Biochemist: A tyrosine on a loop of our target, a HEPN domain-containing protein, meets all three helices of the starting minibinder.

The target sequence is: MKRQHKEESLRWFTQAKDEFEDADELRKRGRFYLALFHFQQATEKVLKAYLYLRVESVEVFLTHSISDLLESVLEIDPDFKEVIQAKKLDKYYILTRYPNGLPGGVPSRFFDDPKEAEEAMLLARNVVELVERKIAVNGN

The starting binder is: GLSFAEKAYEKYLAHIGNAFLMLFEFFLEKGADLAEVIREFFKGFYNNAPKEEAEAFAEAAKEIVEKYKDKLGEQKEELEDLVKEMEEELQ

Backbone model:
């Protein structure tokens, strides 16, 4: 049971970490809209990977809210307080819901600030790195 | 009480509303023309999304006006009129 959940959690985590790294490459290339989209996605998935290892409830997977996921992981592990600011990525969830561009606009033109993308990268990276450490510890 | 599916949908709508509010706050802090941003989003959004999602969008716009009314300056009246327009479109 726990060994199979660990293996699935590690696969989810690996996929999410790869997505984070791809997002960072997009950011470095100036593709800020796509980078922000994937920073939000990677962070949501990384938190879900950790919760899949630690909890049995399916309700934790129904949310797309990083804020809700952070509340859930904080109940289990107070170290996630260090990454609470990642809830700021929730504003980018709109990009995942409406991927063909927001109505009436060109999304890449609304999200063209490299400082914003770097801040999002740092928020996402901090969560990815924390979960990586936690999965490694709980996997032993 | 609400069914599991109904609870999930309510959480989804609440999250969309909050995400829009955070997005509007972000654009307000950047000094963008928030009324133009909201207007452009609503035009396509209204025609292409479920009514409940468009209602969550309009409520977020209403909340941004209420929350930041002392900081909106000249934009306040335009945003209030836009919220009324969106509510009329959605009735």
């Amino acid at each position: 049971m726990k060994r199979q959940h660990k293996e699935e959690s590690l696969r989810w985590f690996t996929q999410a970490k790869d997505e984070f790294e791809d997002a960072d490459e997009l950011r470095k290339r100036g593709r800020f809209y796509l980078a922000l989209f994937h920073f939000q996605q990677a962070t949501e998935k990384v938190l879900k990977a950790y919760l899949y290892l630690r909890v049995e409830s399916v309700e934790v997977f129904l949310t797309h809210s990083i804020s809700d996921l952070l509340e859930s992981v904080l109940e289990i592990d107070p170290d996630f307080k260090e990454v609470i600011q990642a809830k700021k990525l929730d504003k980018y969830y709109i990009l995942t819901r409406y991927p063909n561009g927001l109505p009436g606009g060109v999304p890449s033109r609304f999200f063209d600030d490299p400082k914003e993308a770097e801040e999002a990268m740092l928020l996402a990276r901090n969560v990815v790195e924390l979960v990586e450490r936690k999965i490694a510890v709980n996997g032993n | 009480g609400l069914s599991f599916a109904e609870k999930a949908y309510e959480k989804y709508l609440a999250h969309i509303g909050n995400a829009f509010l955070m997005l509007f706050e972000f654009f307000l802090e950047k000094g963008a023309d928030l009324a133009e941003v909201i207007r452009e989003f609503f035009k396509g959004f209204y025609n292409n999304a479920p009514k409940e999602e468009a209602e969550a969008f309009a409520e977020a716009a209403k909340e941004i006006v209420e929350k930041y009314k002392d900081k909106l300056g000249e934009q306040k009246e335009e945003l209030e009129d836009l919220v009324k327009e969106m509510e009329e479109e959605l009735q």

How do they fit together?

Structural biologist: All structures and outcomes here come from comparing computed models, not from measurement. That tyrosine is the target's Tyr98, touched by the binder's Phe20, Phe45 and Glu53. The binder's first helix supplies most of the interface, running from target Leu62 past Tyr93 and Ile94 to Phe111. Each trial modifies the running best, initially the starting design, and is judged against it.

Biochemist: Evaluate His15→Thr + Leu23→Tyr: better binder, worse binder, or equivalent?

Structural biologist: A worse binder, by prediction. Both positions lie on the first helix. His15 hydrogen-bonds to the backbone of target His64 and nestles against Ser65, Asp90 and Tyr93, while Leu23 touches target Phe111. The variant cannot be placed reliably, so its contacts are unknown, and neither substitution can be blamed alone.

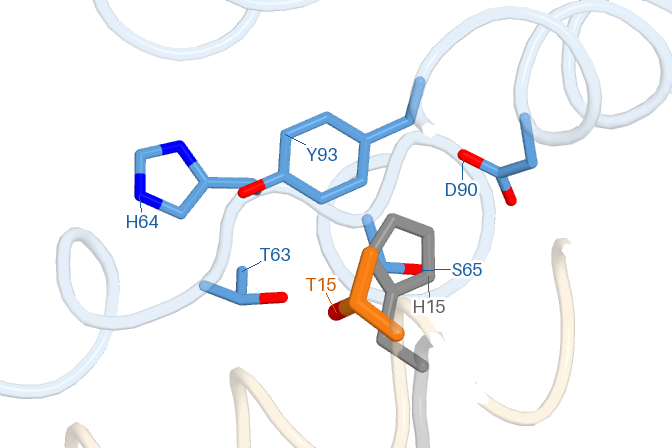
His15→Thr, with the old side chain gray, the new one orange, and target Thr63, His64, Ser65, Asp90 and Tyr93 blue. Here and below, any dashes link polar atoms that lie close in one sampled model; the text goes by what most predictions agree on, which may be fewer bonds.

Biochemist: Is the Ala49→Leu + Glu53→Ile variant a weaker or stronger partner for the target?

Structural biologist: Apparently neither, in the models, so it is not kept. In a binder loop, Leu49 rests on target Tyr98, which alanine only grazed. On the third helix, Ile53 gives up glutamate's salt bridge to target Arg97 and hydrogen bond to Tyr98. New contacts, including some from the second helix, may offset that loss.

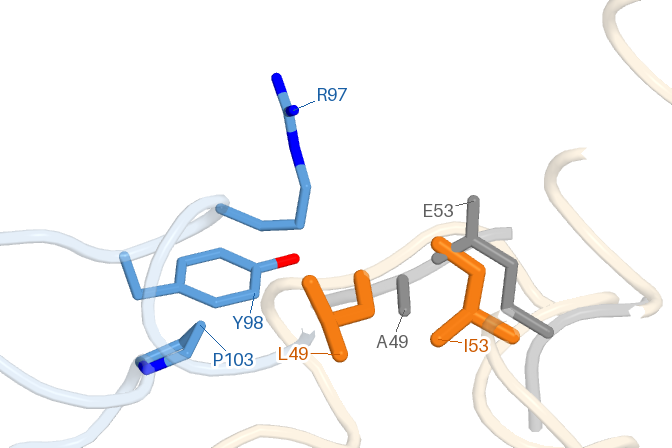
Ala49→Leu + Glu53→Ile beside target Arg97, Tyr98 and Pro103.

Biochemist: Does Leu23→Ser lose or gain affinity relative to the running best?

Structural biologist: It loses a great deal of predicted affinity. Leucine lies against the ring of target Phe111, and with serine no dependable bound arrangement emerges. A small polar side chain probably cannot cover that hydrophobic surface.

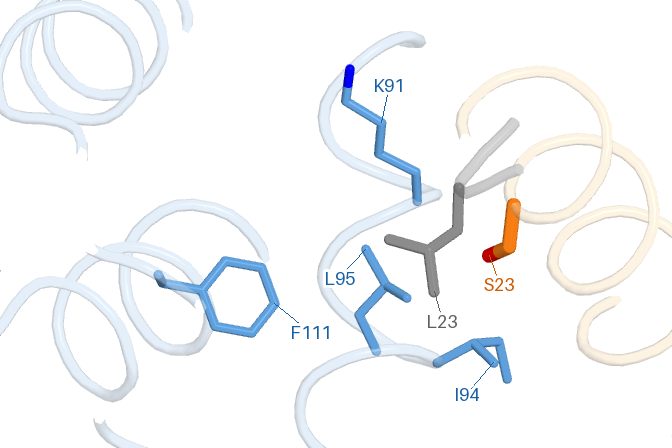
Leu23→Ser among target Lys91, Ile94, Leu95 and Phe111.

Biochemist: True or false: the Phe4→Asp variant binds less tightly than the running best.

Structural biologist: False; predicted binding is roughly equal. Phe4, early in the first helix, covers target Val58, Glu59 and Leu62, whereas aspartate finds no lasting partner. The binder shifts, losing hydrogen bonds from Tyr12 and His15, but its Lys11 forms salt bridges with target Asp68 and Glu71, which may compensate. Phenylalanine stays.

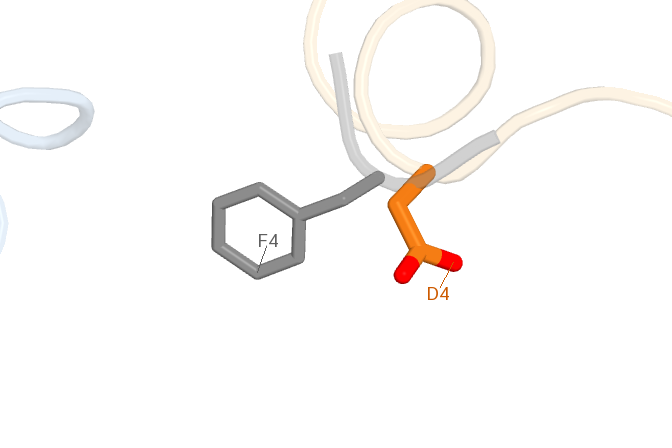
Phe4→Asp, with the old binder laid onto the new pose.

Biochemist: Evaluate Met22→Asp: better, worse, or equivalent?

Structural biologist: Worse, as computed. From the first helix, Met22 lies against target Lys88, Asp90 and Lys91. The variant's placement is too uncertain to read contacts from, but aspartate lacks methionine's long nonpolar reach and might be repelled by target Asp90 despite the neighbouring lysines.

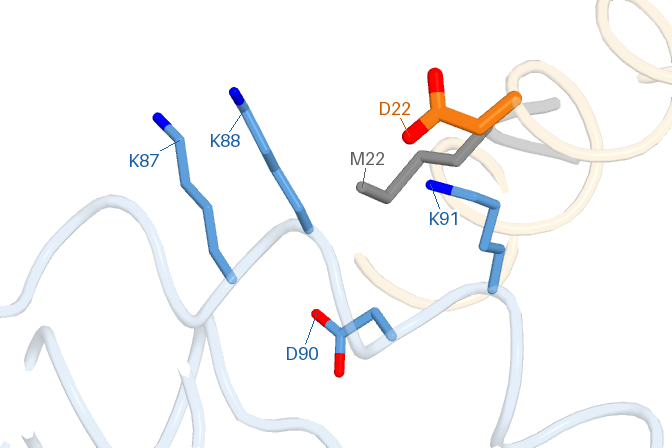
Met22→Asp near target Lys87, Lys88, Asp90 and Lys91.

Biochemist: Does Phe26→His make a weaker or stronger partner?

Structural biologist: Much stronger, the prediction suggests, and it becomes the running best. Both rings sit on the first helix against target Lys91 and Glu116, but histidine adds a hydrogen bond to Glu116. A polar ring seems to suit this charged patch. The binder's Glu36 and Val37 also gain contact with target Phe110.

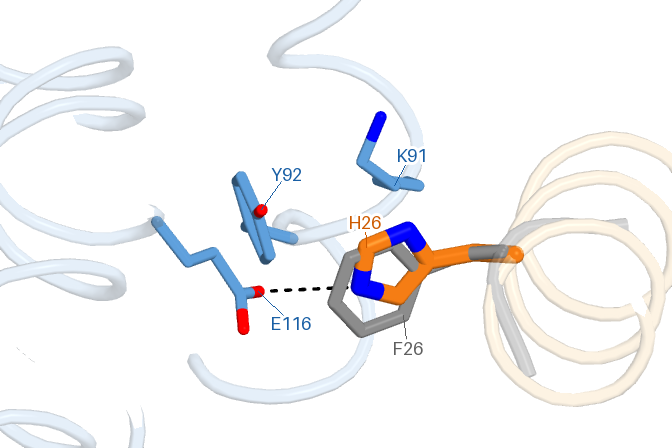
Phe26→His beside target Lys91, Tyr92 and Glu116.

Biochemist: With His26 carried forward, does Phe20→Ile lose or gain affinity?

Structural biologist: Neither gain nor loss is predicted, so it is set aside. Either side chain reaches target Ile94 from the first helix, although the binder's Ala19 loses its own contact there. Position 20 apparently does not need an aromatic ring.

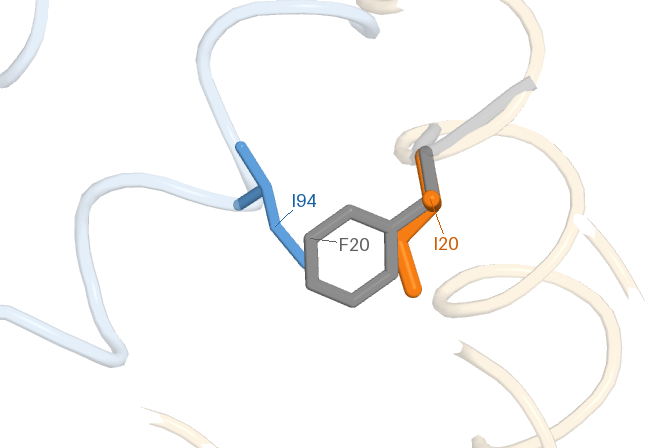
Phe20→Ile next to target Ile94.

Biochemist: True or false: Ile16→Leu + Met22→Ala binds less tightly than the running best.

Structural biologist: True, far less tightly in the prediction. On the first helix, Ile16 sits against target Tyr93 and Ile94, which leucine only skims. Ala22 keeps target Lys91 but no longer reaches Lys88 or Asp90. The binder shifts, and its His26 loses the hydrogen bond to target Glu116. Either substitution, or both, could be responsible.

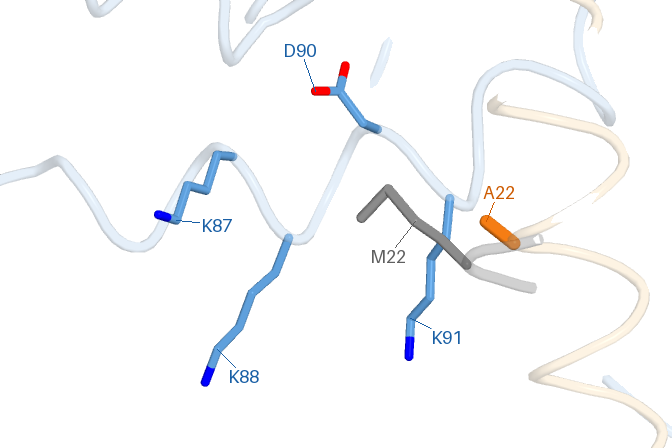
Met22→Ala near target Lys87, Lys88, Asp90 and Lys91.

Biochemist: Evaluate Ala19→Lys: better binder, worse binder, or equivalent?

Structural biologist: A far worse binder, as modelled. Ala19, midway along the first helix, tucks against target Ile94. Lysine instead hydrogen-bonds to the backbone of target His64 and touches Ser65, Asp90 and Tyr93. That is the site of the binder's His15, which loses packing there. The long side chain seems to gain its contacts by crowding out a better-suited neighbour.

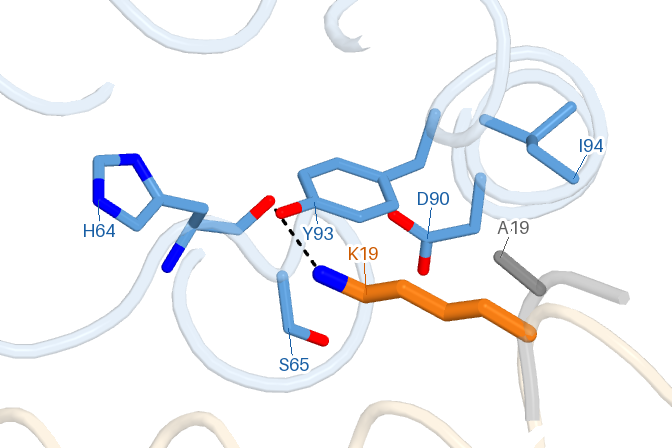
Ala19→Lys among target His64, Ser65, Asp90, Tyr93 and Ile94.

Biochemist: Is Phe20→Ile + Met22→Ala a weaker or stronger partner?

Structural biologist: Weaker, it appears from the models. Ile20 still touches target Ile94, while Ala22 again lets go of target Lys88 and Asp90. Because Phe20→Ile alone makes little difference, the loss of methionine is the likely cause.

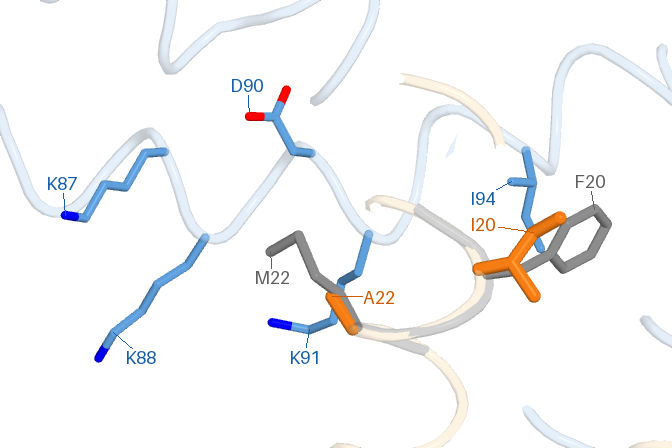
Phe20→Ile + Met22→Ala with target Lys87, Lys88, Asp90, Lys91 and Ile94.

Biochemist: Tell me whether Glu53→Phe loses or gains affinity.

Structural biologist: It loses predicted affinity. Phenylalanine leans on target Arg97 but cannot reproduce glutamate's salt bridge. The charge pair probably helps, though it seems not to be indispensable: the earlier variant with Ile53 and Leu49 lacks it and holds level.

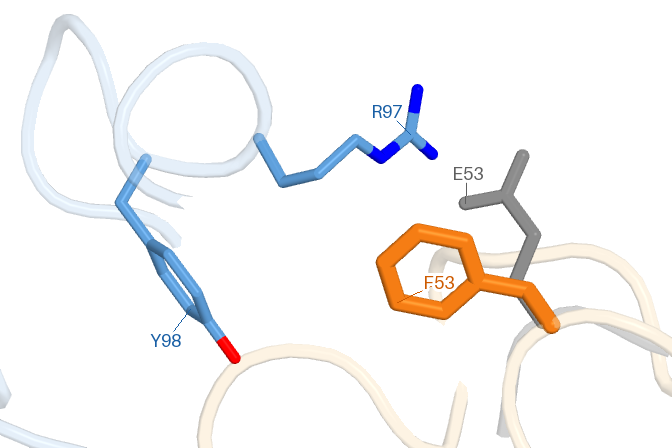
Glu53→Phe beside target Arg97 and Tyr98.

Biochemist: True or false: Phe4→Leu + Phe20→Ser binds less tightly than the running best.

Structural biologist: False; it is predicted to bind more tightly, and both substitutions join His26 in the running best. Leu4 keeps target Leu62 and trades Glu59 for Val58, while Ser20 still touches target Ile94. The binder's Lys7 gains a salt bridge to target Glu59, its Lys11 meets target Leu62, and its Leu23 reaches target Ile94. Smaller side chains may let the first helix settle better, but neither earns the credit alone.

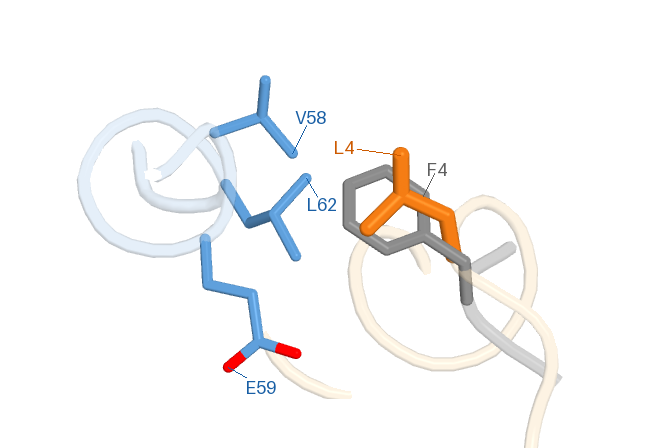
Phe4→Leu beside target Val58, Glu59 and Leu62.

Biochemist: Evaluate Glu40→Tyr + Phe41→Thr: better, worse, or equivalent?

Structural biologist: Equivalent by prediction, and not kept. On the second helix, Tyr40 touches target Val106 and Pro107 where glutamate touched Phe110. Phe41 spans target Ile94, Leu95, Tyr98, Pro107 and Phe111, while threonine only brushes Ile94. Gains elsewhere, such as a hydrogen bond from binder His26 to target Lys91, may help, but the contacts do not fully explain this tolerance.

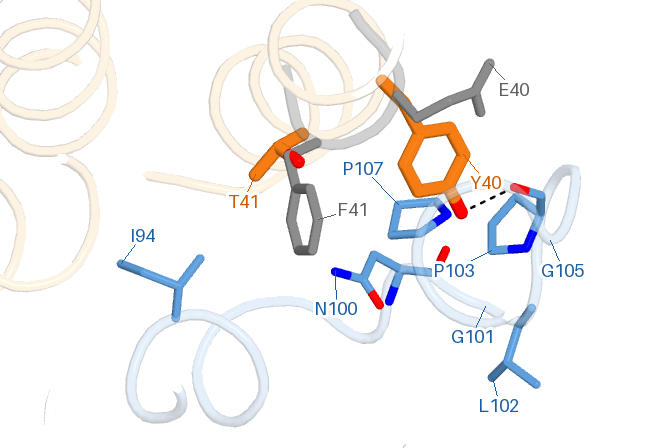
Glu40→Tyr + Phe41→Thr with target residues including Ile94, Leu102, Pro103 and Pro107.

Biochemist: Is Gly44→Ala + Asn48→Gly a weaker or stronger partner?

Structural biologist: Neither, as computed, so the running best stands. Both sit on the second helix. Ala44 packs against target Tyr98 in place of glycine's backbone hydrogen bond, and binder Phe41 loses its hold on that tyrosine, perhaps an even exchange. Position 48 hardly reaches target Arg97 either way.

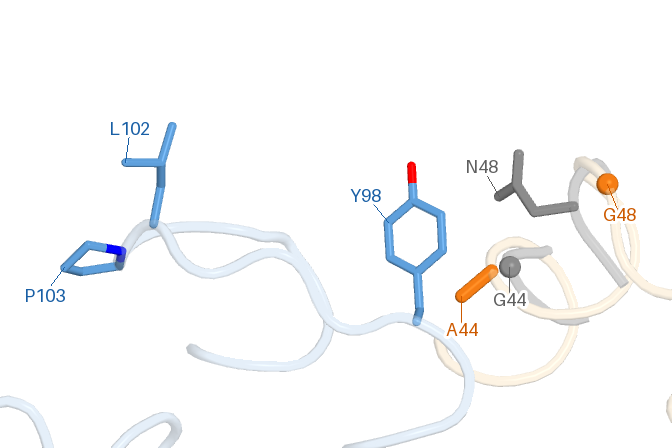
Gly44→Ala + Asn48→Gly near target Tyr98, Leu102 and Pro103.

Biochemist: Does Val37→Gln lose or gain affinity?

Structural biologist: Expected affinity is about the same, and valine stays. Both residues meet target Phe110 from the second helix. The binder's Glu36 and Glu40 leave that ring as its Lys30 and Ala32 arrive, suggesting that the ring can be covered in several ways.

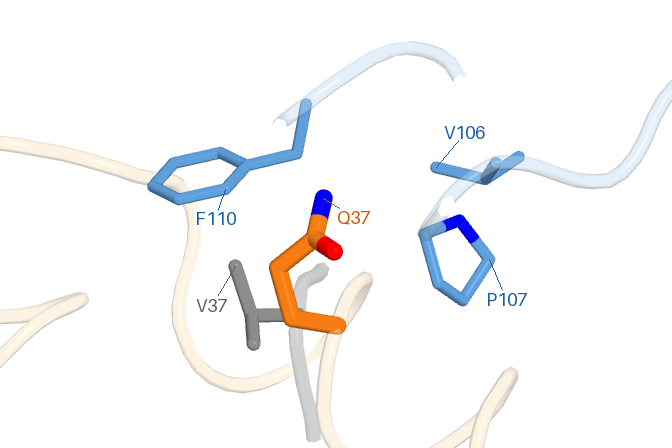
Val37→Gln beside target Val106, Pro107 and Phe110.

Biochemist: True or false: Lys11→Glu + Glu40→Pro binds less tightly than the running best.

Structural biologist: True, and the predicted loss is large. Lys11, on the first helix, rests on target Leu62, whereas glutamate puts a negative charge near target Asp68. Pro40 touches target Gly104 instead of Phe110 and, lacking a backbone amide hydrogen, may distort the second helix. Repulsion and distortion are both plausible, and this trial cannot separate them.

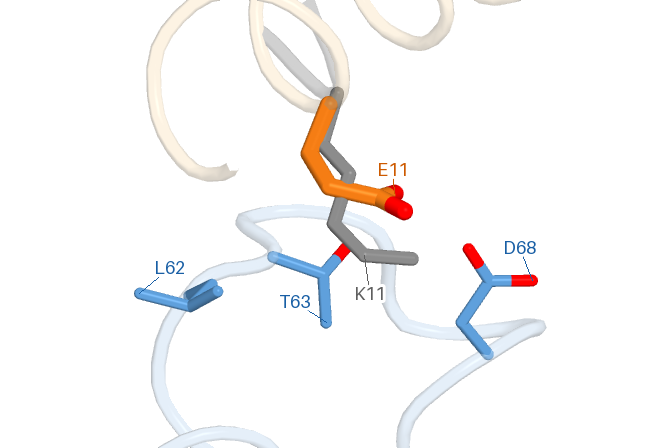
Lys11→Glu near target Leu62, Thr63 and Asp68.

Biochemist: Evaluate Gly44→Met + Phe45→Trp: better binder, worse binder, or equivalent?

Structural biologist: A better binder by prediction, and the new running best. Glycine offered a backbone hydrogen bond to target Tyr98; methionine instead lays a flexible, nonpolar side chain across Tyr98 and Leu102. Next along the second helix, Trp45 preserves phenylalanine's contacts with target Ile94 and Arg97 and its backbone hydrogen bond to Tyr98. Fuller coverage of the target loop may explain the gain, which belongs to the pair.

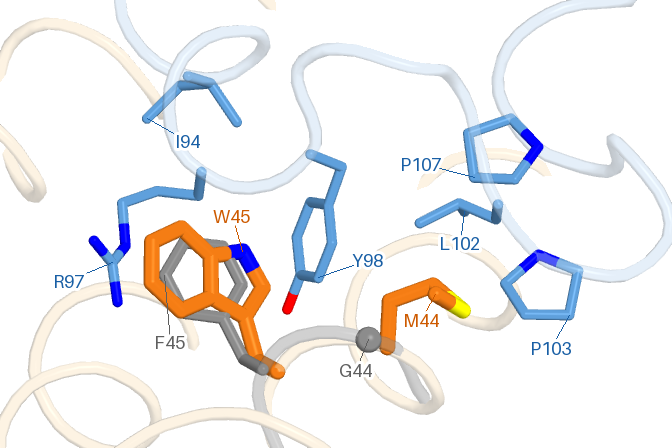
Gly44→Met + Phe45→Trp with target residues including Ile94, Arg97, Tyr98 and Leu102.

Biochemist: Which design is best overall?

Structural biologist: The one carrying Phe4→Leu + Phe20→Ser + Phe26→His + Gly44→Met + Phe45→Trp. It is predicted to bind far better than the start, with a confidently modelled interface.

Its sequence is: GLSLAEKAYEKYLAHIGNASLMLFEHFLEKGADLAEVIREFFKMWYNNAPKEEAEAFAEAAKEIVEKYKDKLGEQKEELEDLVKEMEEELQ

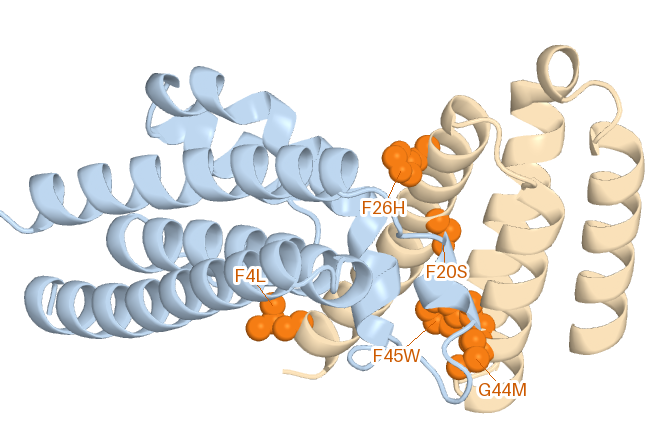
The whole final complex, with the target pale blue, the binder pale orange, and side chains that differ from the start as orange spheres.

Biochemist: What does this target want from a binder?

Structural biologist: The predictions favor a first helix with nonpolar reach and well-placed polar rings. The clearest cases are Leu23 against target Ile94 and Phe111, Met22 along target Lys88, Asp90 and Lys91, and His26 hydrogen-bonding to target Glu116. They also favor a small residue at binder position 19, apparently leaving His15 room beside target His64.

With support only from paired substitutions, they favor leucine and serine at binder positions 4 and 20, and methionine and tryptophan at 44 and 45, around target Tyr98. Charges do well when complementary, as with binder Glu53 facing target Arg97. Binder positions 4, 20 and 37 tolerate variety, and even the well-buried-looking Phe41 can be replaced when position 40 changes with it.

The predictions disfavor serine at binder position 23, short side chains at 22, lysine at 19 and phenylalanine at 53. More tentatively, since these changes never appear alone, they argue against replacing the binder's His15 or Ile16, placing an acid near target Asp68, or putting proline in the second helix.